# Editing a minibinder against the cell division protein SepF

The target was cell division protein SepF from Fructilactobacillus sanfranciscensis.

Target sequence: MTENRIPDSQINIMEPRIFADAKSISNKLMSGNAVLIKMNNVQPATIRRIVDFLNGTVFAIDGSIQQIDEHVYLCAPKKFAIDGDVKQRFNKRLENKNDYSN

Starting binder: MSAVERQLVALKLWKDLFAGLGPDNEEAEKLFEKMEKKLLKAIENDDDVDPDEFKKYANQFFDFLAEADEEAEAEEEEEEEEEEQ

A model of the two together, with the target as the first chain:
């Protein structure tokens, strides 16, 4: 019985710098964790390759990947979608933060 | 769509990404074929692939993607250096 320690509603914040760093992001998603990805210091081409890889990962687990800011992405497994619209609620929080931080 | 069918689609998406990054890689191609064959067999048998096993294959294929990306990134740096000279 190995499912007693499921971290519900946890969002891991990760800052990959190179494509190789996407491996750990992919593994967290496959383990049922959501990841907020900050790529502010990453070349656009590398961002594109990271996102393209993670699209495959989220498809495999029936999850989602959404760009929520210029260099920030939210990846979530299906578990978040089942427990209500966590993706929508999370986006609303980030939108409010950005609006008030000007 | 079943979990195995989603895994197969993901594999095809990763293969397309790999094809865009650089030169042919026979070892990566063999890994892709091995993963694809296993997923197709599971679909035929109405079976699943162990999530840990799929993760292992995915990580091995990712390593090939990362190597190809590193080579492409190095080539981009050389081109920028020549322009500055």
């Amino acid at each position: 019985m190995t499912e007693n320690r499921i971290p519900d509603s946890q969002i891991n914040i990760m800052e990959p710098r190179i494509f190789a760093d996407a491996k750990s992001i992919s593994n967290k998603l496959m383990s049922g964790n959501a990841v907020l990805i900050k790529m502010n210091n990453v070349q656009p081409a590398t961002i594109r390759r990271i996102v393209d890889f993670l699209n495959g990962t989220v498809f495999a687990i029936d999850g989602s990947i959404q760009q929520i800011d210029e260099h920030v992405y939210l990846c979530a497994p299906k578990k978040f979608a089942i427990d209500g619209d966590v993706k929508q609620r999370f986006n609303k929080r980030l939108e409010n933060k950005n609006d008030y931080s000007n | 769509m079943s979990a195995v069918e989603r895994q197969l689609v993901a594999l095809k998406l990763w293969k397309d990404l790999f094809a865009g990054l650089g030169p042919d890689n026979e070892e990566a191609e063999k890994l892709f074929e091995k993963m694809e064959k296993k997923l197709l067999k599971a679909i035929e048998n109405d079976d699943d692939v162990d999530p840990d096993e799929f993760k292992k294959y995915a990580n091995q294929f990712f390593d090939f993607l990362a190597e190809a990306d590193e080579e492409a990134e190095a080539e981009e740096e050389e081109e920028e250096e020549e322009e500055e000279q």

Every gain, loss and tie described here, like every structure, was estimated by computation rather than measured.

## Step 1: K55Q

K55Q, in the binder's third helix, scored level with the starting design, which remained the reference, the design each edit was made on and compared with. The lysine had rested against target N27 and M30 and hydrogen-bonded to S31. Glutamine kept the M30 contact and bonded to N27 instead, apparently an even trade.

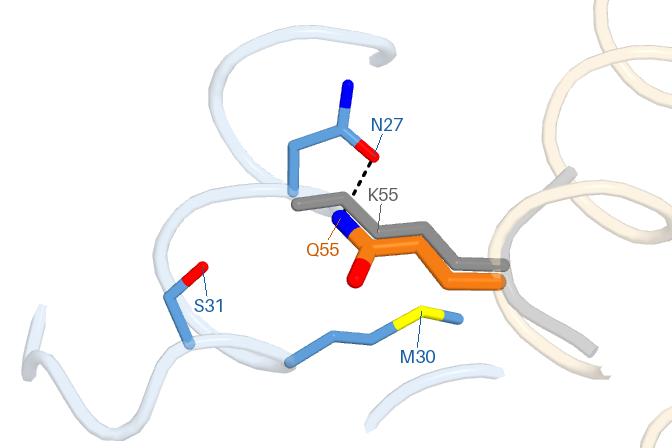
K55Q, with the old side chain in gray, the new one in orange, and target N27, M30 and S31 in blue. These views use one predicted model apiece and draw its polar contacts as dashes; some don't hold up in repeat predictions, and the text doesn't count them.

## Step 2: L65M

Further along helix 3, L65M also tied with the reference and was not kept. Methionine lay against target F19 and F53, just as leucine had. These aromatic rings seemed to accept either a branched or a flexible hydrophobic partner of similar size.

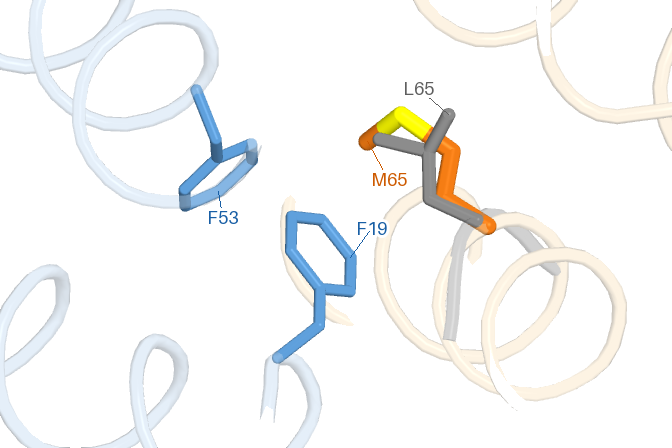
L65M beside target F19 and F53.

## Step 3: A3S

The score hardly moved with A3S, near the start of helix 1, and alanine stayed. Both side chains only grazed target A60. At the fringe of the interface, the added hydroxyl probably had little to work with.

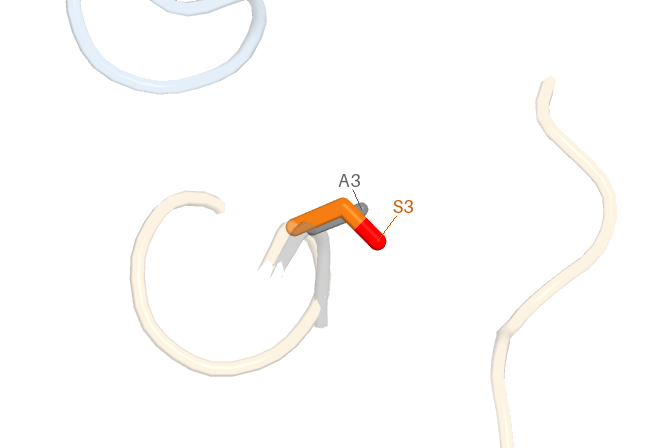
A3S, with no target residue near enough to be drawn.

## Step 4: A66G

A66G, in helix 3, scored below the reference and was dropped. Alanine had nestled against target F19 and A20, whereas glycine merely brushed F19. Binder D69 also lost its packing against target R49. Glycine removes the methyl group and tends to loosen a helix, and either effect could have contributed.

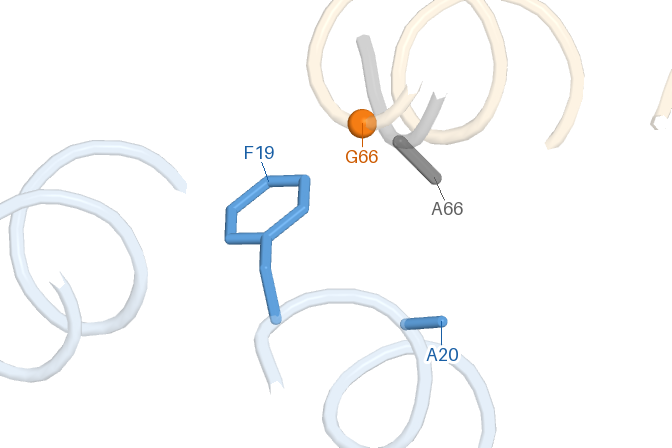
A66G next to target F19 and A20.

## Step 5: Q7Y

Q7Y, in helix 1, came out about even with the reference and was set aside. Tyrosine settled against target A60, which glutamine had scarcely reached. An added contact was not enough in itself to improve the design.

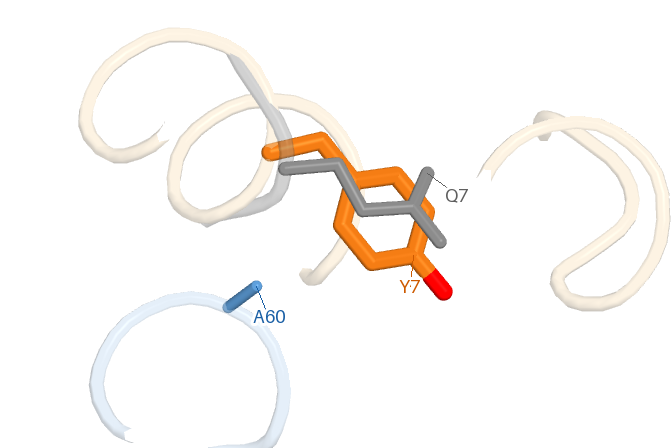
Q7Y alongside target A60.

## Step 6: L21R

Another helix 1 edit, L21R, scored on a par with the reference, which stood. Leucine had only skimmed target R49. Arginine made fuller contact but brought its positive charge close to another one, so the extra packing and the repulsion may have cancelled out.

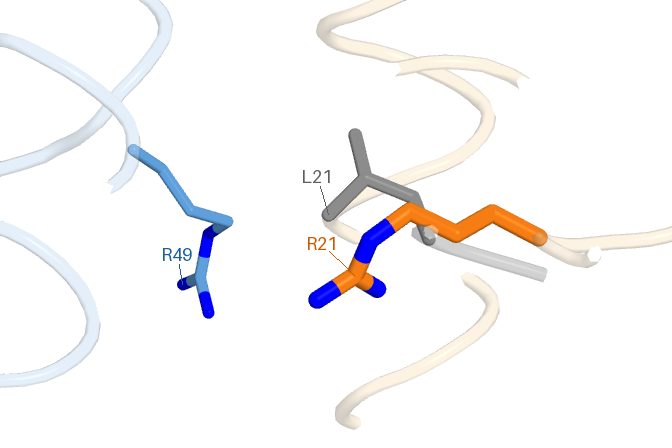
L21R near target R49.

## Step 7: L65G

With L65G in helix 3, the score fell below the reference, so leucine was retained. It had covered target F19 and F53, and glycine left only a faint contact with F19. Binder F18 gained a contact with target F19, while binder D69 stopped packing against target R49. Since methionine had been tolerated, the position appeared to need hydrophobic bulk more than leucine specifically.

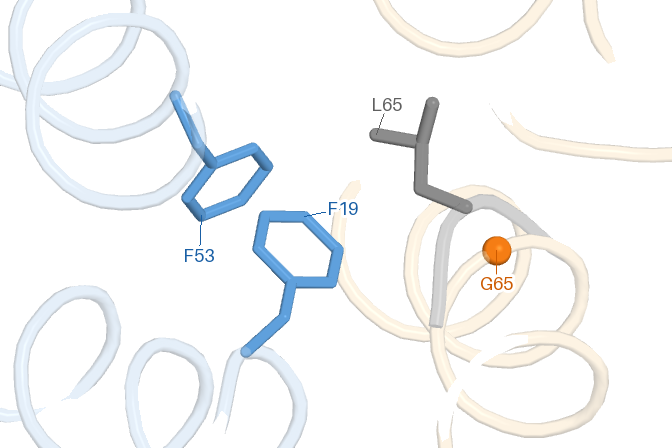
L65G with target F19 and F53.

## Step 8: V9I

V9I, in helix 1, matched the reference and was not carried forward. Valine and isoleucine, both branched and hydrophobic, each leaned on target F59. The extra carbon found no new partner.

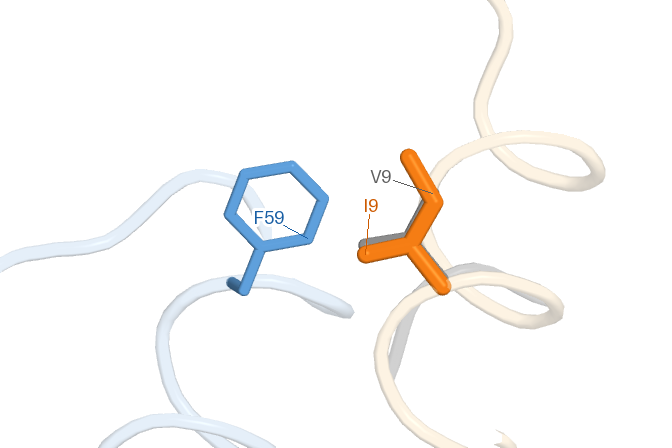
V9I beside target F59.

## Step 9: A66F

Back in helix 3, A66F scored below the reference and was rejected. Alanine had contacted both F19 and A20 of the target, but the much larger phenylalanine held only A20. Its rigid ring probably fitted the space poorly. Like glycine, it gave up close contact with F19.

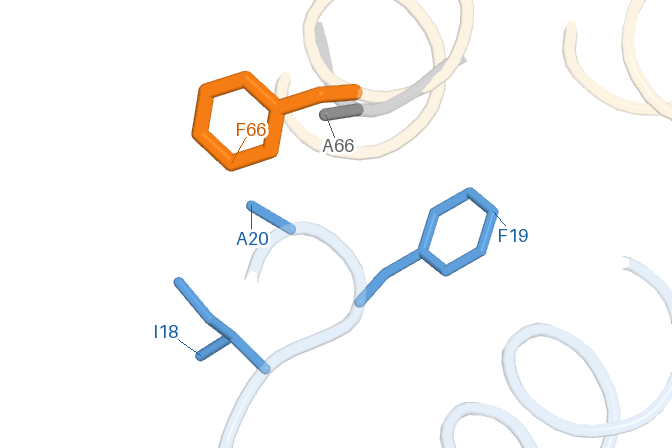
A66F among target I18, F19 and A20.

## Step 10: D69N

D69N, in helix 3, scored above the reference and took its place. Aspartate had lain against target F19 and R49, forming a salt bridge with the arginine. Asparagine, similar in shape but neutral, kept the F19 contact and hydrogen-bonded to R49, while binder E76 picked up a salt bridge to that same arginine.

Target R49 thus still had a charged partner, and the residue beside the F19 ring no longer carried a charge. That arrangement may explain the gain, since partly shielding a carboxylate from water is costly.

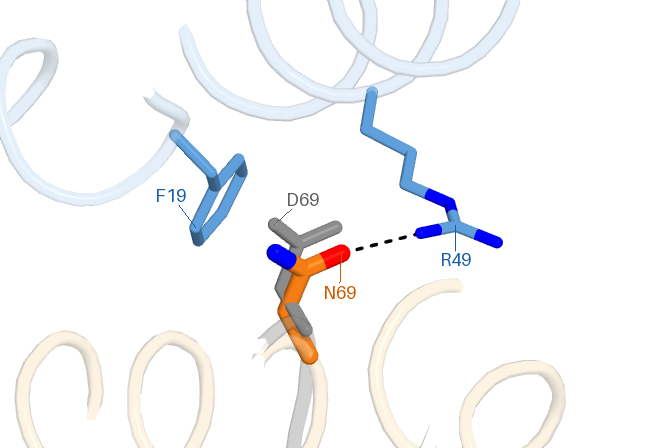
D69N with target F19 and R49.

## Step 11: F54M

F54M, in helix 3, landed below the new reference and was discarded. Phenylalanine had spanned target M30 and A60, whereas methionine made no lasting contact with the target. This nonpolar patch seemed to suit a broad, rigid ring better than a slim, flexible chain.

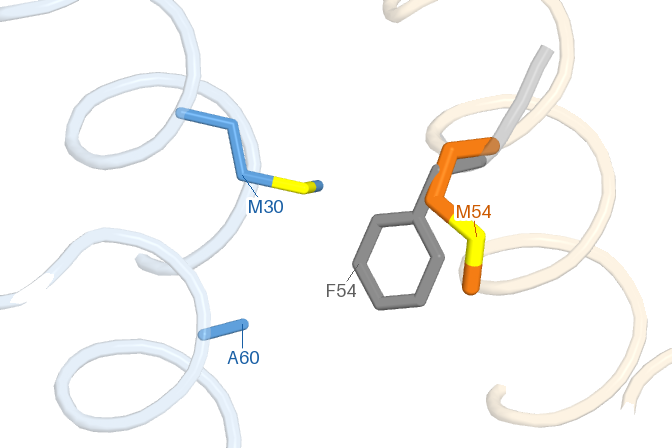
F54M near target M30 and A60.

## Step 12: L17D

The helix 1 edit L17D also scored below the reference and went no further. In the reference, leucine touched target F19, D52 and F53. Aspartate lost that packing and placed a negative charge near D52, both plausible causes of the decline. A new hydrogen bond from binder E73 to the backbone of target F19 did not make up the difference.

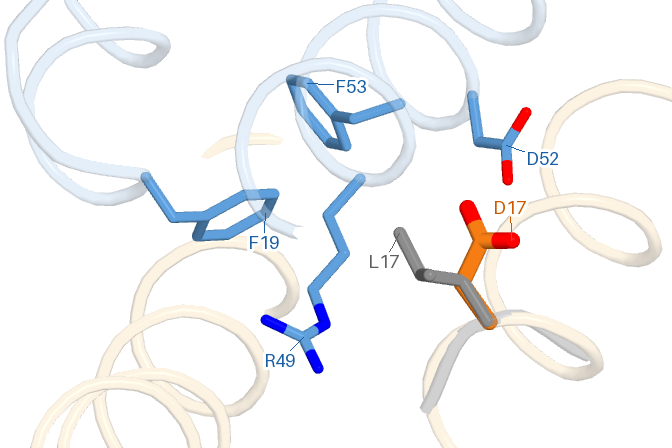
L17D among target F19, R49, D52 and F53.

## Step 13: V9G

V9G left the score essentially unchanged, and the reference kept its valine. Glycine all but lost the contact with target F59, but binder L13, a turn along helix 1, gained contacts with target G56 and F59. That neighbor may have covered for the missing side chain.

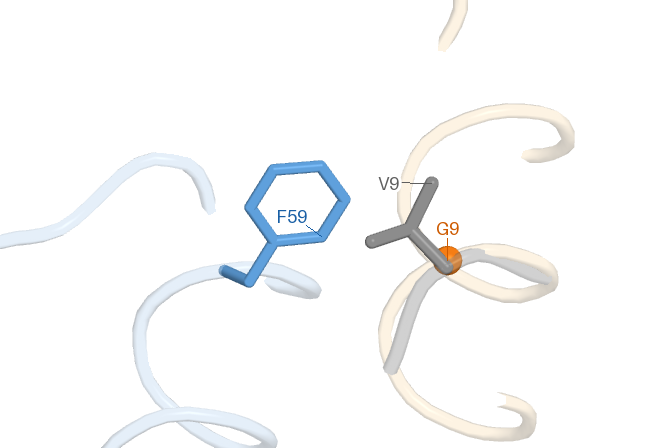
V9G next to target F59.

## Step 14: A66G

Made this time on the design carrying D69N, A66G scored far below the reference and was dropped. Once more, alanine's contacts with target F19 and A20 dwindled to a glancing touch on F19. The result reinforced the value of a side chain here, though the contacts did not explain why the penalty was larger.

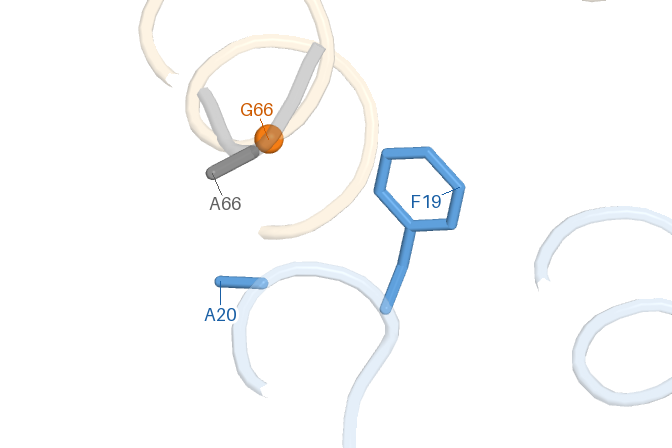
A66G by target F19 and A20, with the old binder laid onto the new pose.

## Step 15: K55R

K55R, in helix 3, scored about the same as the reference and was not adopted. Arginine reproduced lysine's contacts with target N27 and M30 and its hydrogen bond to S31. Together with K55Q, this suggested that a long polar side chain sufficed, with or without a positive charge.

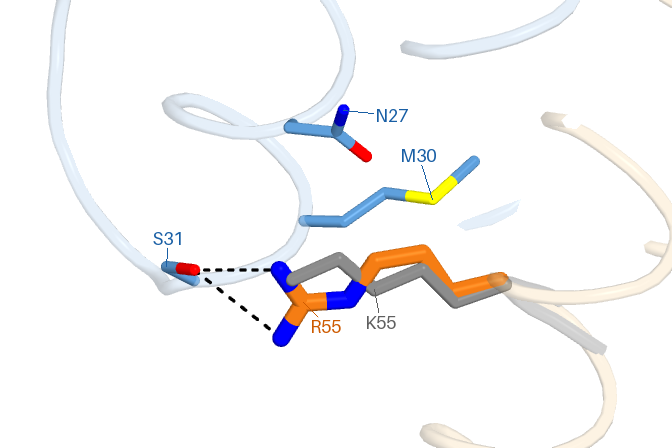
K55R alongside target N27, M30 and S31.

## Step 16: F62Y

F62Y, in helix 3, put the score below the reference, so phenylalanine stayed. Its ring had sat among target F19, A20, A22, K23 and F53. Tyrosine preserved those contacts and added hydrogen bonding to the backbone of F19, A20, A22 and K23, so the contacts alone did not account for the loss. One possibility is that burying a hydroxyl in this snug site cost more than the bonds returned.

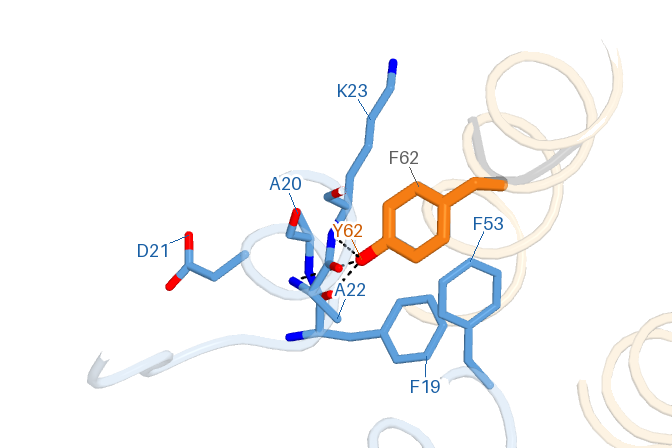
F62Y amid target F19, A20, D21, A22, K23 and F53.

## Step 17: A66N

A66N lifted the score above the reference and was carried forward with D69N. Asparagine retained alanine's contacts with target F19 and A20 and added a hydrogen bond to the backbone of A20. Binder L17 lost its contact with target F19, yet the design still gained. Unlike glycine or phenylalanine, asparagine seemed to fit this spot on helix 3 while offering the target's backbone a polar partner.

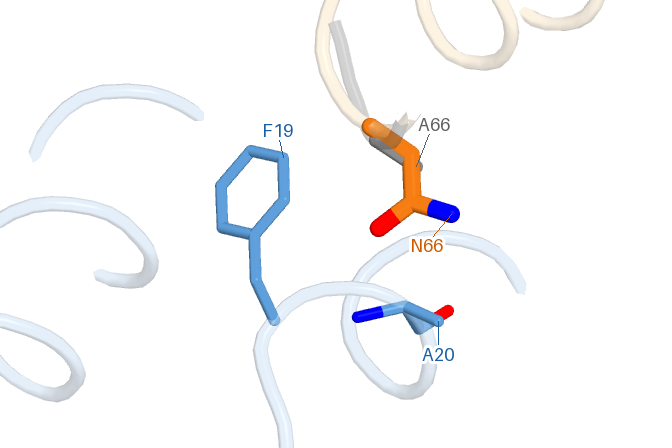
A66N beside target F19 and A20.

## Step 18: A10I

A10I, in helix 1, scored far below the updated reference and was rejected. Alanine had fitted against target G56 and A60, while isoleucine kept only G56. Such small residues let helices approach closely, and a bulky, branched side chain probably disturbed that fit.

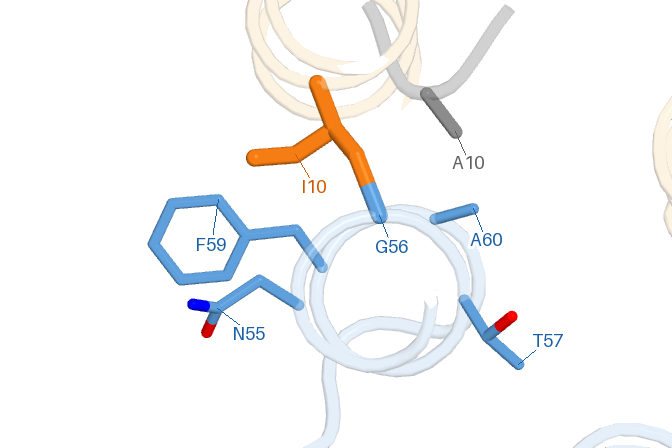
A10I with target N55, G56, T57, F59 and A60.

## The final design: A66N and D69N

The best design was the one from step 17, carrying A66N and D69N. It scored far above the starting binder, and its interface was predicted with confidence.

Final binder: MSAVERQLVALKLWKDLFAGLGPDNEEAEKLFEKMEKKLLKAIENDDDVDPDEFKKYANQFFDFLNEANEEAEAEEEEEEEEEEQ

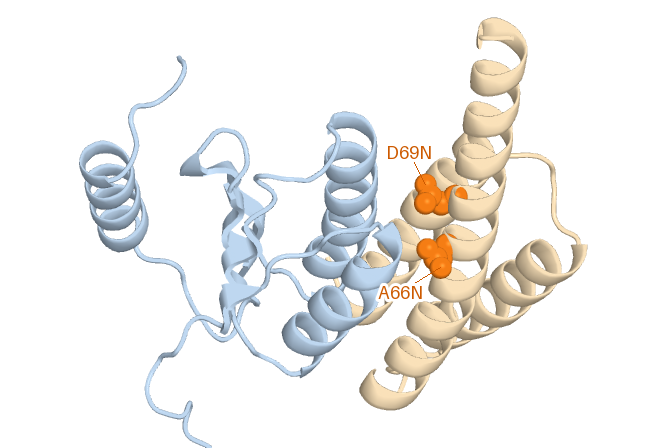
The whole final complex, with the target in pale blue, the binder in pale orange, and the changed side chains N66 and N69 as orange spheres.

## What SepF wants from a binder

The predictions favored hydrophobic cover for target F19 and F53, supplied by binder F62 and L65, with L17 also against F53. Leucine or methionine served at 65, while glycine there, tyrosine at 62 and aspartate at 17 all lost ground. At target M30 and A60, binder F54 was preferred to methionine.

Against target G56 and A60, the predictions favored keeping binder A10 small. Binder W14 lay across target F53, G56 and T57 and hydrogen-bonded to the F53 backbone. Binder N59 hydrogen-bonded to target N27, and binder D63 formed a salt bridge with target K23. These three binder residues were never edited, so their importance went untested.

The gains came from neutral amides on helix 3: N66 reaching the backbone of target A20, and N69 reaching target R49, each while staying against F19. Binder positions 3, 7, 9, 21 and 55 tolerated the edits tried without benefiting from them.

The modelled results argued against glycine at 65 or 66, a large ring at 66, branched bulk at 10, and an acid in place of the leucine near target D52. Even added hydrogen bonds were no guarantee of a gain, and appeared to help only where the side chain also suited the site's size and polarity.